Interviewer: The target is a bacterial class I SAM-dependent methyltransferase: MVVQTIPARIRWAVDFMDIQPSDHVLEIGCGPGAGAELICSRLVTGKLFAIDRSESGVDRTKRRCQKYLDAGRLTVRQIDLATLRVPVKRLHKVFAFNVNLFWVRDASAEIALLHERILPGGSVFIFYEASHREQVPEMIERTSKALAAAGFRVSIVDSKQPAAVGIIGKR

The starting design is a minibinder of 69 residues: MEDERYFTFELDSKDPGEFKAYADMYRILSNKDLSYEEIEEKLKPYLKDNEKKVKRLADYLYRAFILRR

Modelled complex:
């Protein structure tokens, strides 16, 4: 079924990343595949590697993005980032939306791995929906500190409509 | 201002207090139950101590939560 809409928060986040046609991208927590679909629509020579810890997330992404899988533009794998088994490198951009591991526990090993796999000048974009604002300050503080500790230069982006916040690490 | 959909602010990784200040100000300015007087009082420590950058953070967040509602 390809008649699924892309949530406004996902569209805003992907637009903000300014995906270039030649970008090599990692998506962490690809879920139902909305982000993967939109990112792949922006790529020409670039590639997306998408991971999700759940089989259902992987299966839904594969079904939604079949044409990009067939074209060799997308790879989808069931991988938990916490295992530190990410088989891609020389990344221009890393994308995560609503992936709570970056603020609910010590993710220093995972973030150090991402830093190693991103090219100099590349970026990691960690976004959260911000419809319920109570947890946003903690998300911002913990994610920002973790990115900074790994050697990223940190920026914050805040959107009101759609309600979302992004923490960006530039290598 | 009403056409601005988002704003970006760079943090200085060499100033770890800046991350906490940003989070604290976000909490203050996003709290709809606070009066303007209460917001002003809670923001005072950040405006006095770090007049350049912390004030710019407060201005950006104020636009996001107060002016662009």

Where do they meet?

Designer: Binder Phe7, Phe9 and Leu11 form backbone hydrogen bonds with Asp158, Ile156 and Val154 of a target strand. The binder's first helix lays Phe19, Tyr22, Ala23, Tyr26 and Arg27 across a mostly helical target surface running from Arg133 to Ala148. Binder Tyr6, in a loop, rests against target Trp12, Phe16, Val157 and Ser159. All these structures are computer models, so every binding outcome is a prediction rather than a measurement.

Interviewer: What does F9Y do in the binder's strand?

Designer: It is predicted to bind far better and becomes the working design. Tyr9 keeps the backbone bond to target Ile156. Elsewhere, binder Ser13 gains hydrogen bonds to the backbone of target Phe152 and Val154, while binder Phe65 leaves target Arg133. The added hydroxyl has no evident target partner, so its benefit may be indirect.

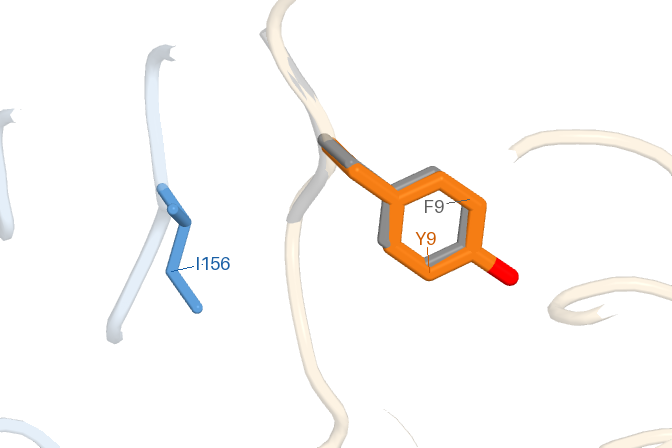
F9Y is shown by target Ile156, with the old side chain gray, the new one orange and target residues blue. These views use one predicted model apiece and draw its polar contacts as dashes; the text counts only contacts that most of the models share.

Interviewer: And F65D, in the third helix?

Designer: Predicted binding is far worse. Binder Phe65 only grazes target Asp158, and aspartate holds no lasting contact. Binder Thr8 gains contact with target Val157, but binder Ser13 loses its bond to target Val154. A negative charge near target Asp158 may be repelled, or the ring may support the binder's fold.

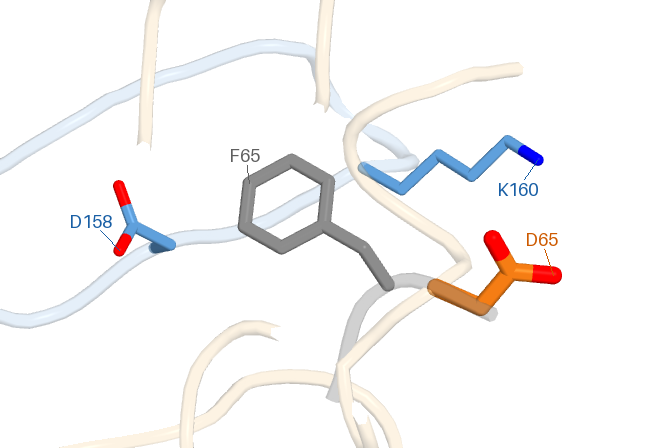
F65D appears with target Asp158 and Lys160.

Interviewer: How does E10D/A64D fare?

Designer: This variant is predicted to bind far worse. In the working design, binder Glu10 forms a salt bridge from the strand to target Arg153, while binder Ala64 stays off the target. The variant cannot be placed reliably, so its contacts are unknown. A shorter acid might miss the arginine, and aspartate might unsettle the third helix, but neither change is isolated.

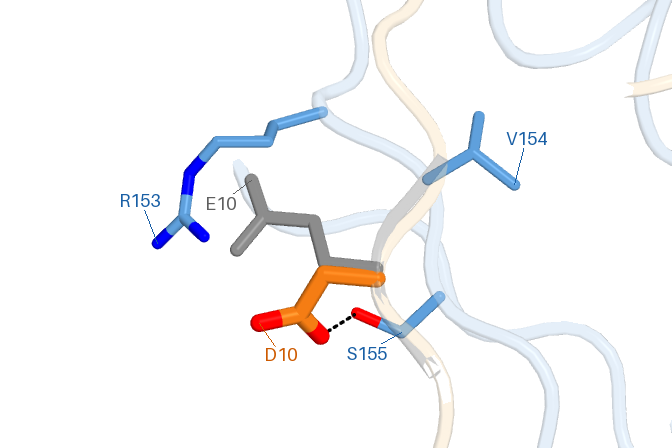
E10D appears with target Arg153, Val154 and Ser155.

Interviewer: What about M1L/R69H, at the binder's ends?

Designer: The prediction is about the same. Leu1 reaches target Asp15, where methionine has no stable partner, and His69 settles against target Lys160, which arginine only brushes. Contacts from flexible ends may be worth little. Neither change is kept.

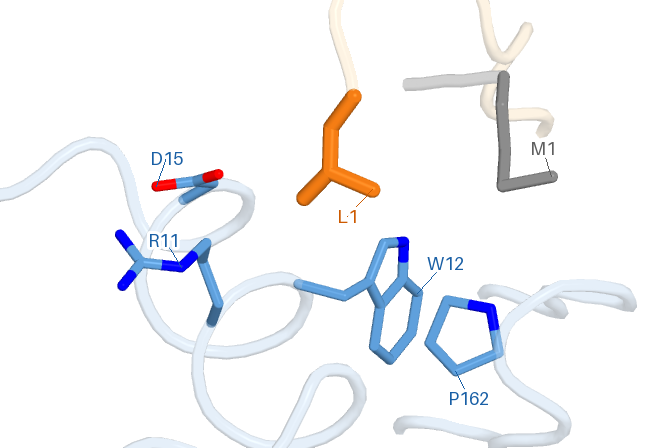
M1L appears with target Arg11, Trp12, Asp15 and Pro162, the old binder overlaid on the new pose.

Interviewer: What happens with T8V/F19M?

Designer: The pair is predicted to bind better, and both join the working design. In the binder's strand, Val8 sits against target Phe16 and Val157, which threonine only skims. Replacing a hydroxyl with a methyl plausibly suits that nonpolar patch. In the helix, binder Met19 covers target Ser144, Lys145 and Ala148, as phenylalanine does. Either change could be responsible.

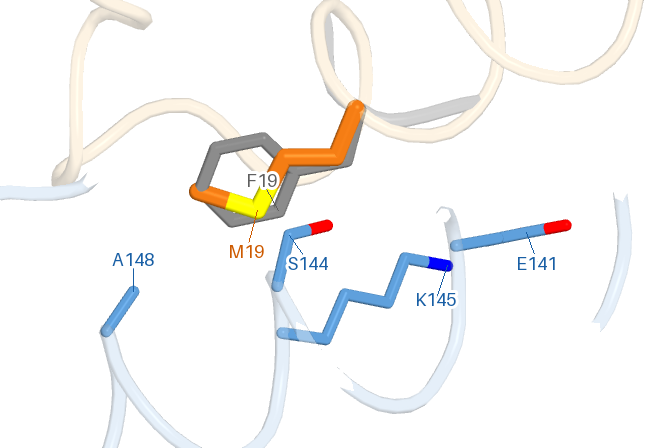
F19M appears with target Glu141, Ser144, Lys145 and Ala148.

Interviewer: And E51D/V54I?

Designer: Binding is predicted to be better, so both are carried forward. Neither binder position, 51 in a loop or 54 in the third helix, holds a target contact before or after. Binder Phe65 gains contact with target Lys160. A shift in internal packing is possible, but the contacts don't establish the cause.

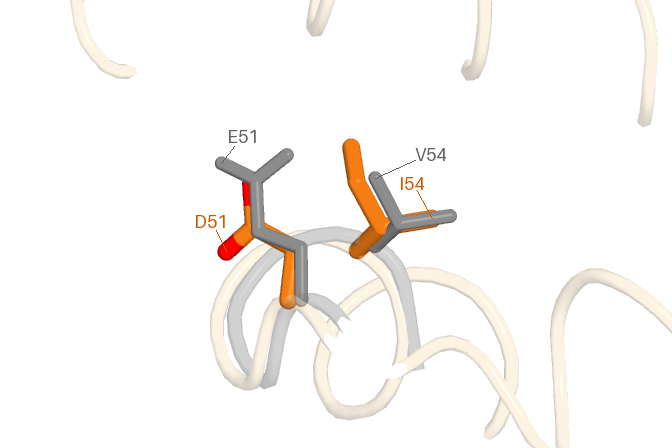
E51D/V54I is shown with no target residue near enough to draw.

Interviewer: What does D12N do, in the loop after the strand?

Designer: It is predicted to bind worse. Neither side chain engages the target, though binder Phe65 loses target Lys160. Aspartate's charge may help shape the loop between binder Leu11 and Ser13, but the contacts leave the reason open.

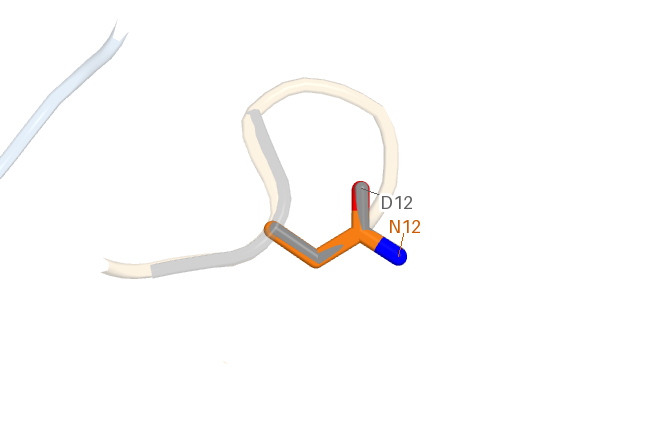
D12N is shown with no target residue near enough to draw.

Interviewer: How about Y22W, in the first helix?

Designer: Worse binding is predicted. Both rings lie against target Ile140 and Ile156. Binder Phe7, Leu11 and Arg68 gain contacts with target Asp158, Val154 and Lys160 respectively, while binder Phe65 loses that lysine. These shifts don't explain the decline, though the larger ring may fit less comfortably between the target's helix and strand.

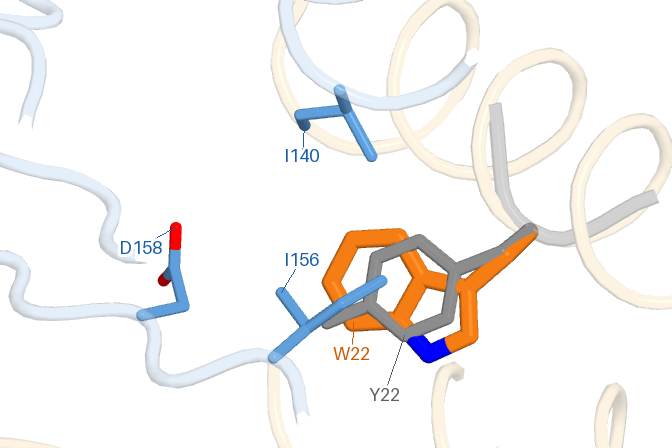
Y22W appears with target Ile140, Ile156 and Asp158.

Interviewer: And M19G/K20R, in the same helix?

Designer: That variant is predicted to bind far worse. Glycine gives up methionine's packing against target Ser144, Lys145 and Ala148, leaving only faint contact with target Glu141 and Ser144. Binder Ser13 loses its bonds to the target backbone, and binder Pro16 leaves target Lys145. Binder Arg20 keeps lysine's contact with target Glu141 and adds a salt bridge. Glycine plausibly leaves a gap and loosens the helix, although the pair doesn't isolate it.

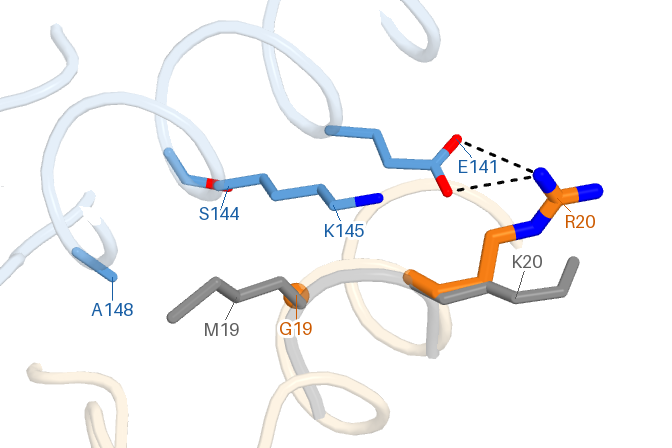
M19G/K20R appears with target Glu141, Ser144, Lys145 and Ala148.

Interviewer: What comes of G17A?

Designer: Predicted binding is essentially unchanged, and glycine stays. Neither residue engages the target from this spot in the first helix, and binder Pro16 loses contact with target Lys145. Alanine generally favors helices, but brings no visible advantage here.

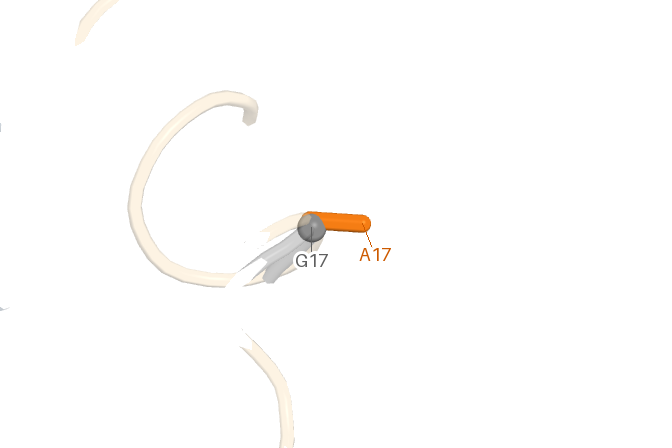
G17A is shown with no target residue near enough to draw.

Interviewer: What about the loop changes R5N/K32P?

Designer: They leave the prediction about level. Binder Arg5 only brushes target Ser159 and Lys160, whereas Asn5 bonds backbone to backbone with that lysine. Binder Pro32 drops a faint contact with target His132, and binder Phe65 loses target Lys160. Neither change is adopted.

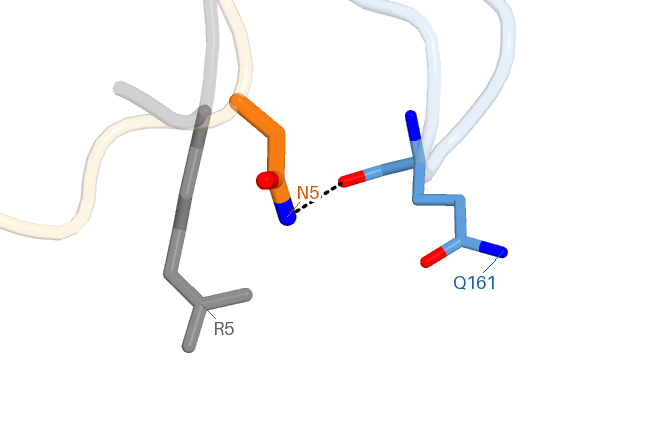
R5N appears with target Gln161.

Interviewer: And R5N/Y6T?

Designer: It is predicted to bind about as well as the working design, which stays. Binder Asn5 makes hydrogen bonds with target Ser159, Lys160 and Gln161. Binder Thr6 keeps tyrosine's contacts with target Trp12 and Phe16 and adds a hydrogen bond to the tryptophan, but no longer reaches target Val157 or Ser159. Binder Phe65 again loses target Lys160. Gains and losses may cancel.

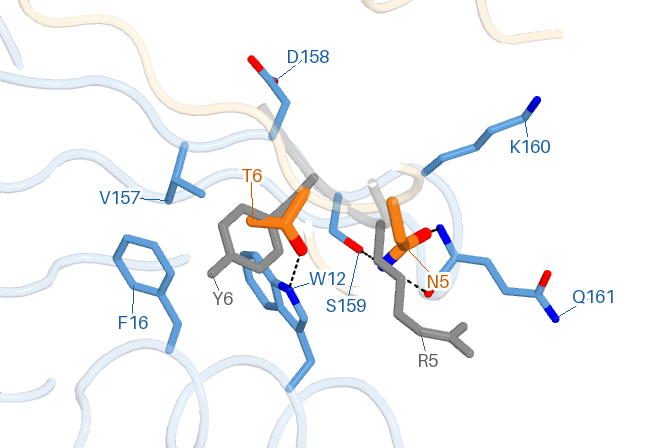
R5N/Y6T appears with target Trp12, Phe16 and Val157 through Gln161.

Interviewer: How does V8Y/Y9K do in the strand?

Designer: The pair is predicted to bind worse. Binder Tyr8 retains valine's contacts with target Phe16 and Val157 and adds packing and a hydrogen bond with target Ser155. Binder Lys9 keeps the backbone bond to target Ile156, while binder Phe65 leaves target Asp158 and Lys160. Strand pairing survives, so the cost may lie in losing the ring at 9 or adding bulk at 8.

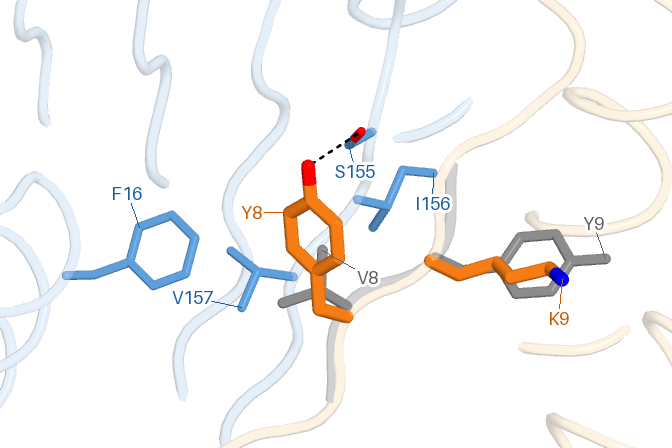
V8Y/Y9K appears with target Phe16, Ser155, Ile156 and Val157.

Interviewer: What does R5N do alone?

Designer: It makes no clear difference to predicted binding and isn't kept. Arginine's glancing contacts give way to hydrogen bonds with the backbone of target Lys160 and Gln161. Such bonds in a loop may merely replace bonds to water.

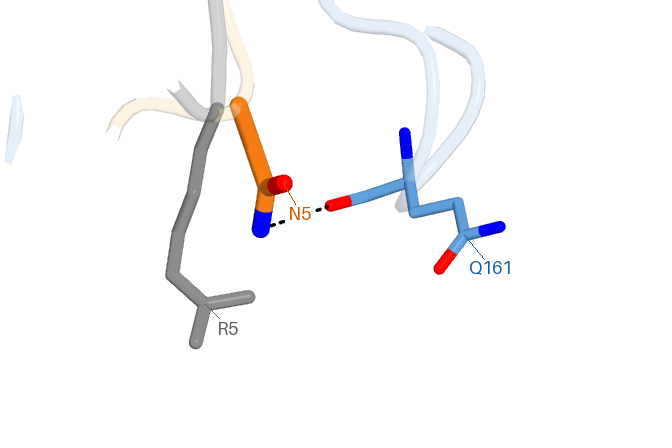
R5N is shown beside target Gln161.

Interviewer: And Y6T alone?

Designer: The prediction again holds steady, and tyrosine stays. Threonine trades contact with target Val157 and Ser159 for a hydrogen bond to target Trp12, while still touching that ring and target Phe16. This position apparently accepts a much smaller side chain.

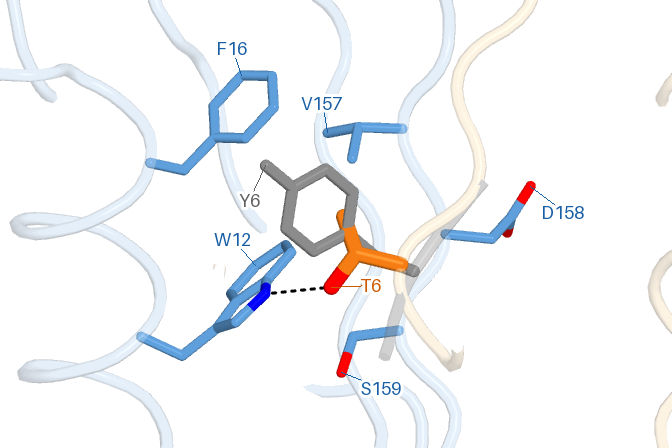
Y6T appears with target Trp12, Phe16, Val157, Asp158 and Ser159.

Interviewer: What about L57M, in the third helix?

Designer: Similar binding is predicted, so leucine remains. Neither side chain holds a target contact. Binder Phe65 lets go of target Asp158 and Lys160, which binder Phe7 and Arg68 respectively take up. Since several neutral variants lose the contact between binder Phe65 and target Lys160, it seems a poor explanation for the earlier gains or declines.

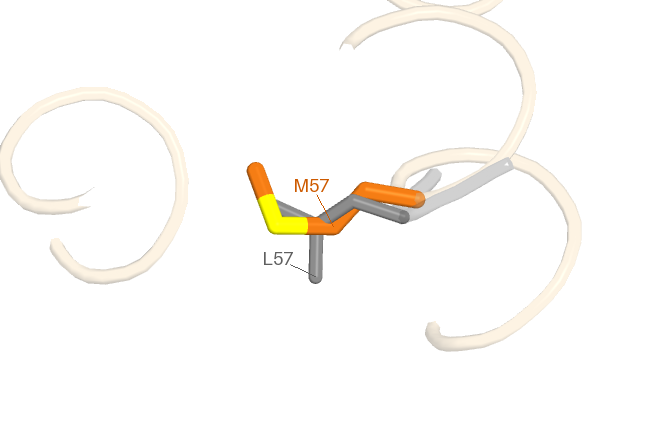
L57M is shown with no target residue near enough to draw.

Interviewer: How does L11H/K20R fare?

Designer: It is predicted to bind far worse. In the working design, binder Leu11 bonds to the backbone of target Val154 and leans on target Ile156, while binder Lys20 meets target Glu141. The variant yields no trustworthy arrangement to compare. Polar histidine may suit the isoleucine poorly, but K20R occurs only in pairs that fare far worse, so it cannot be cleared.

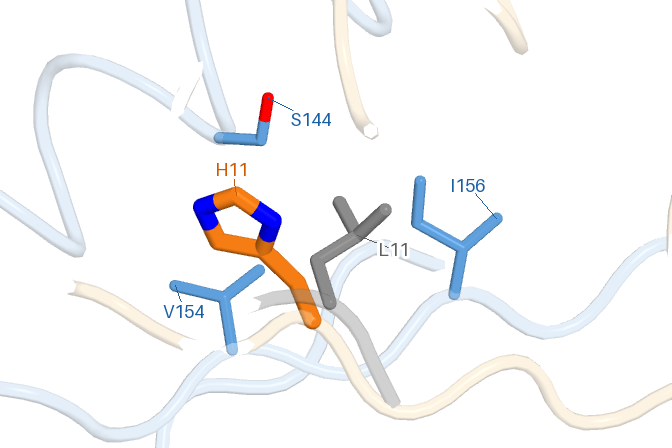
L11H appears with target Ser144, Val154 and Ile156.

Interviewer: Which design comes out best overall?

Designer: The one carrying T8V/F9Y/F19M/E51D/V54I, which is predicted to bind far better than the start and has a confidently modeled interface: MEDERYFVYELDSKDPGEMKAYADMYRILSNKDLSYEEIEEKLKPYLKDNDKKIKRLADYLYRAFILRR

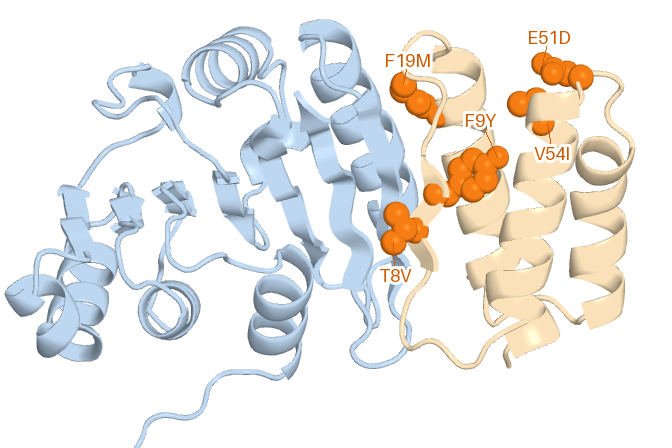
The final complex shows the target in pale blue and the binder in pale orange, with side chains that differ from the start as orange spheres.

Interviewer: So what does this target want from a binder?

Designer: The predictions favor backbone pairing with target Val154, Ile156 and Asp158, extended by binder Ser13 bonding to target Phe152 and Val154. Tyrosine at binder position 9 is the only gain traced to a single change. Around it, the favored design places nonpolar Val8 against target Phe16 and Val157, acidic Glu10 by target Arg153, and hydrophobic Leu11 on target Ile156.

They also favor a helix with substantial, largely nonpolar side chains: binder Met19 over target Ser144, Lys145 and Ala148, binder Tyr22 against target Ile140 and Ile156, and binder Tyr26 against target Val136, Pro137 and Ile140. Binder Asp51 and Ile54 help as a pair without engaging the target, while added contacts at the binder's ends or positions 5 and 6 bring no clear gain.

On the binder, the predictions argue against aspartate at 65, asparagine at 12 and tryptophan at 22. They also disfavor E10D/A64D, M19G/K20R, V8Y/Y9K and L11H/K20R, with the blame inside each pair unresolved.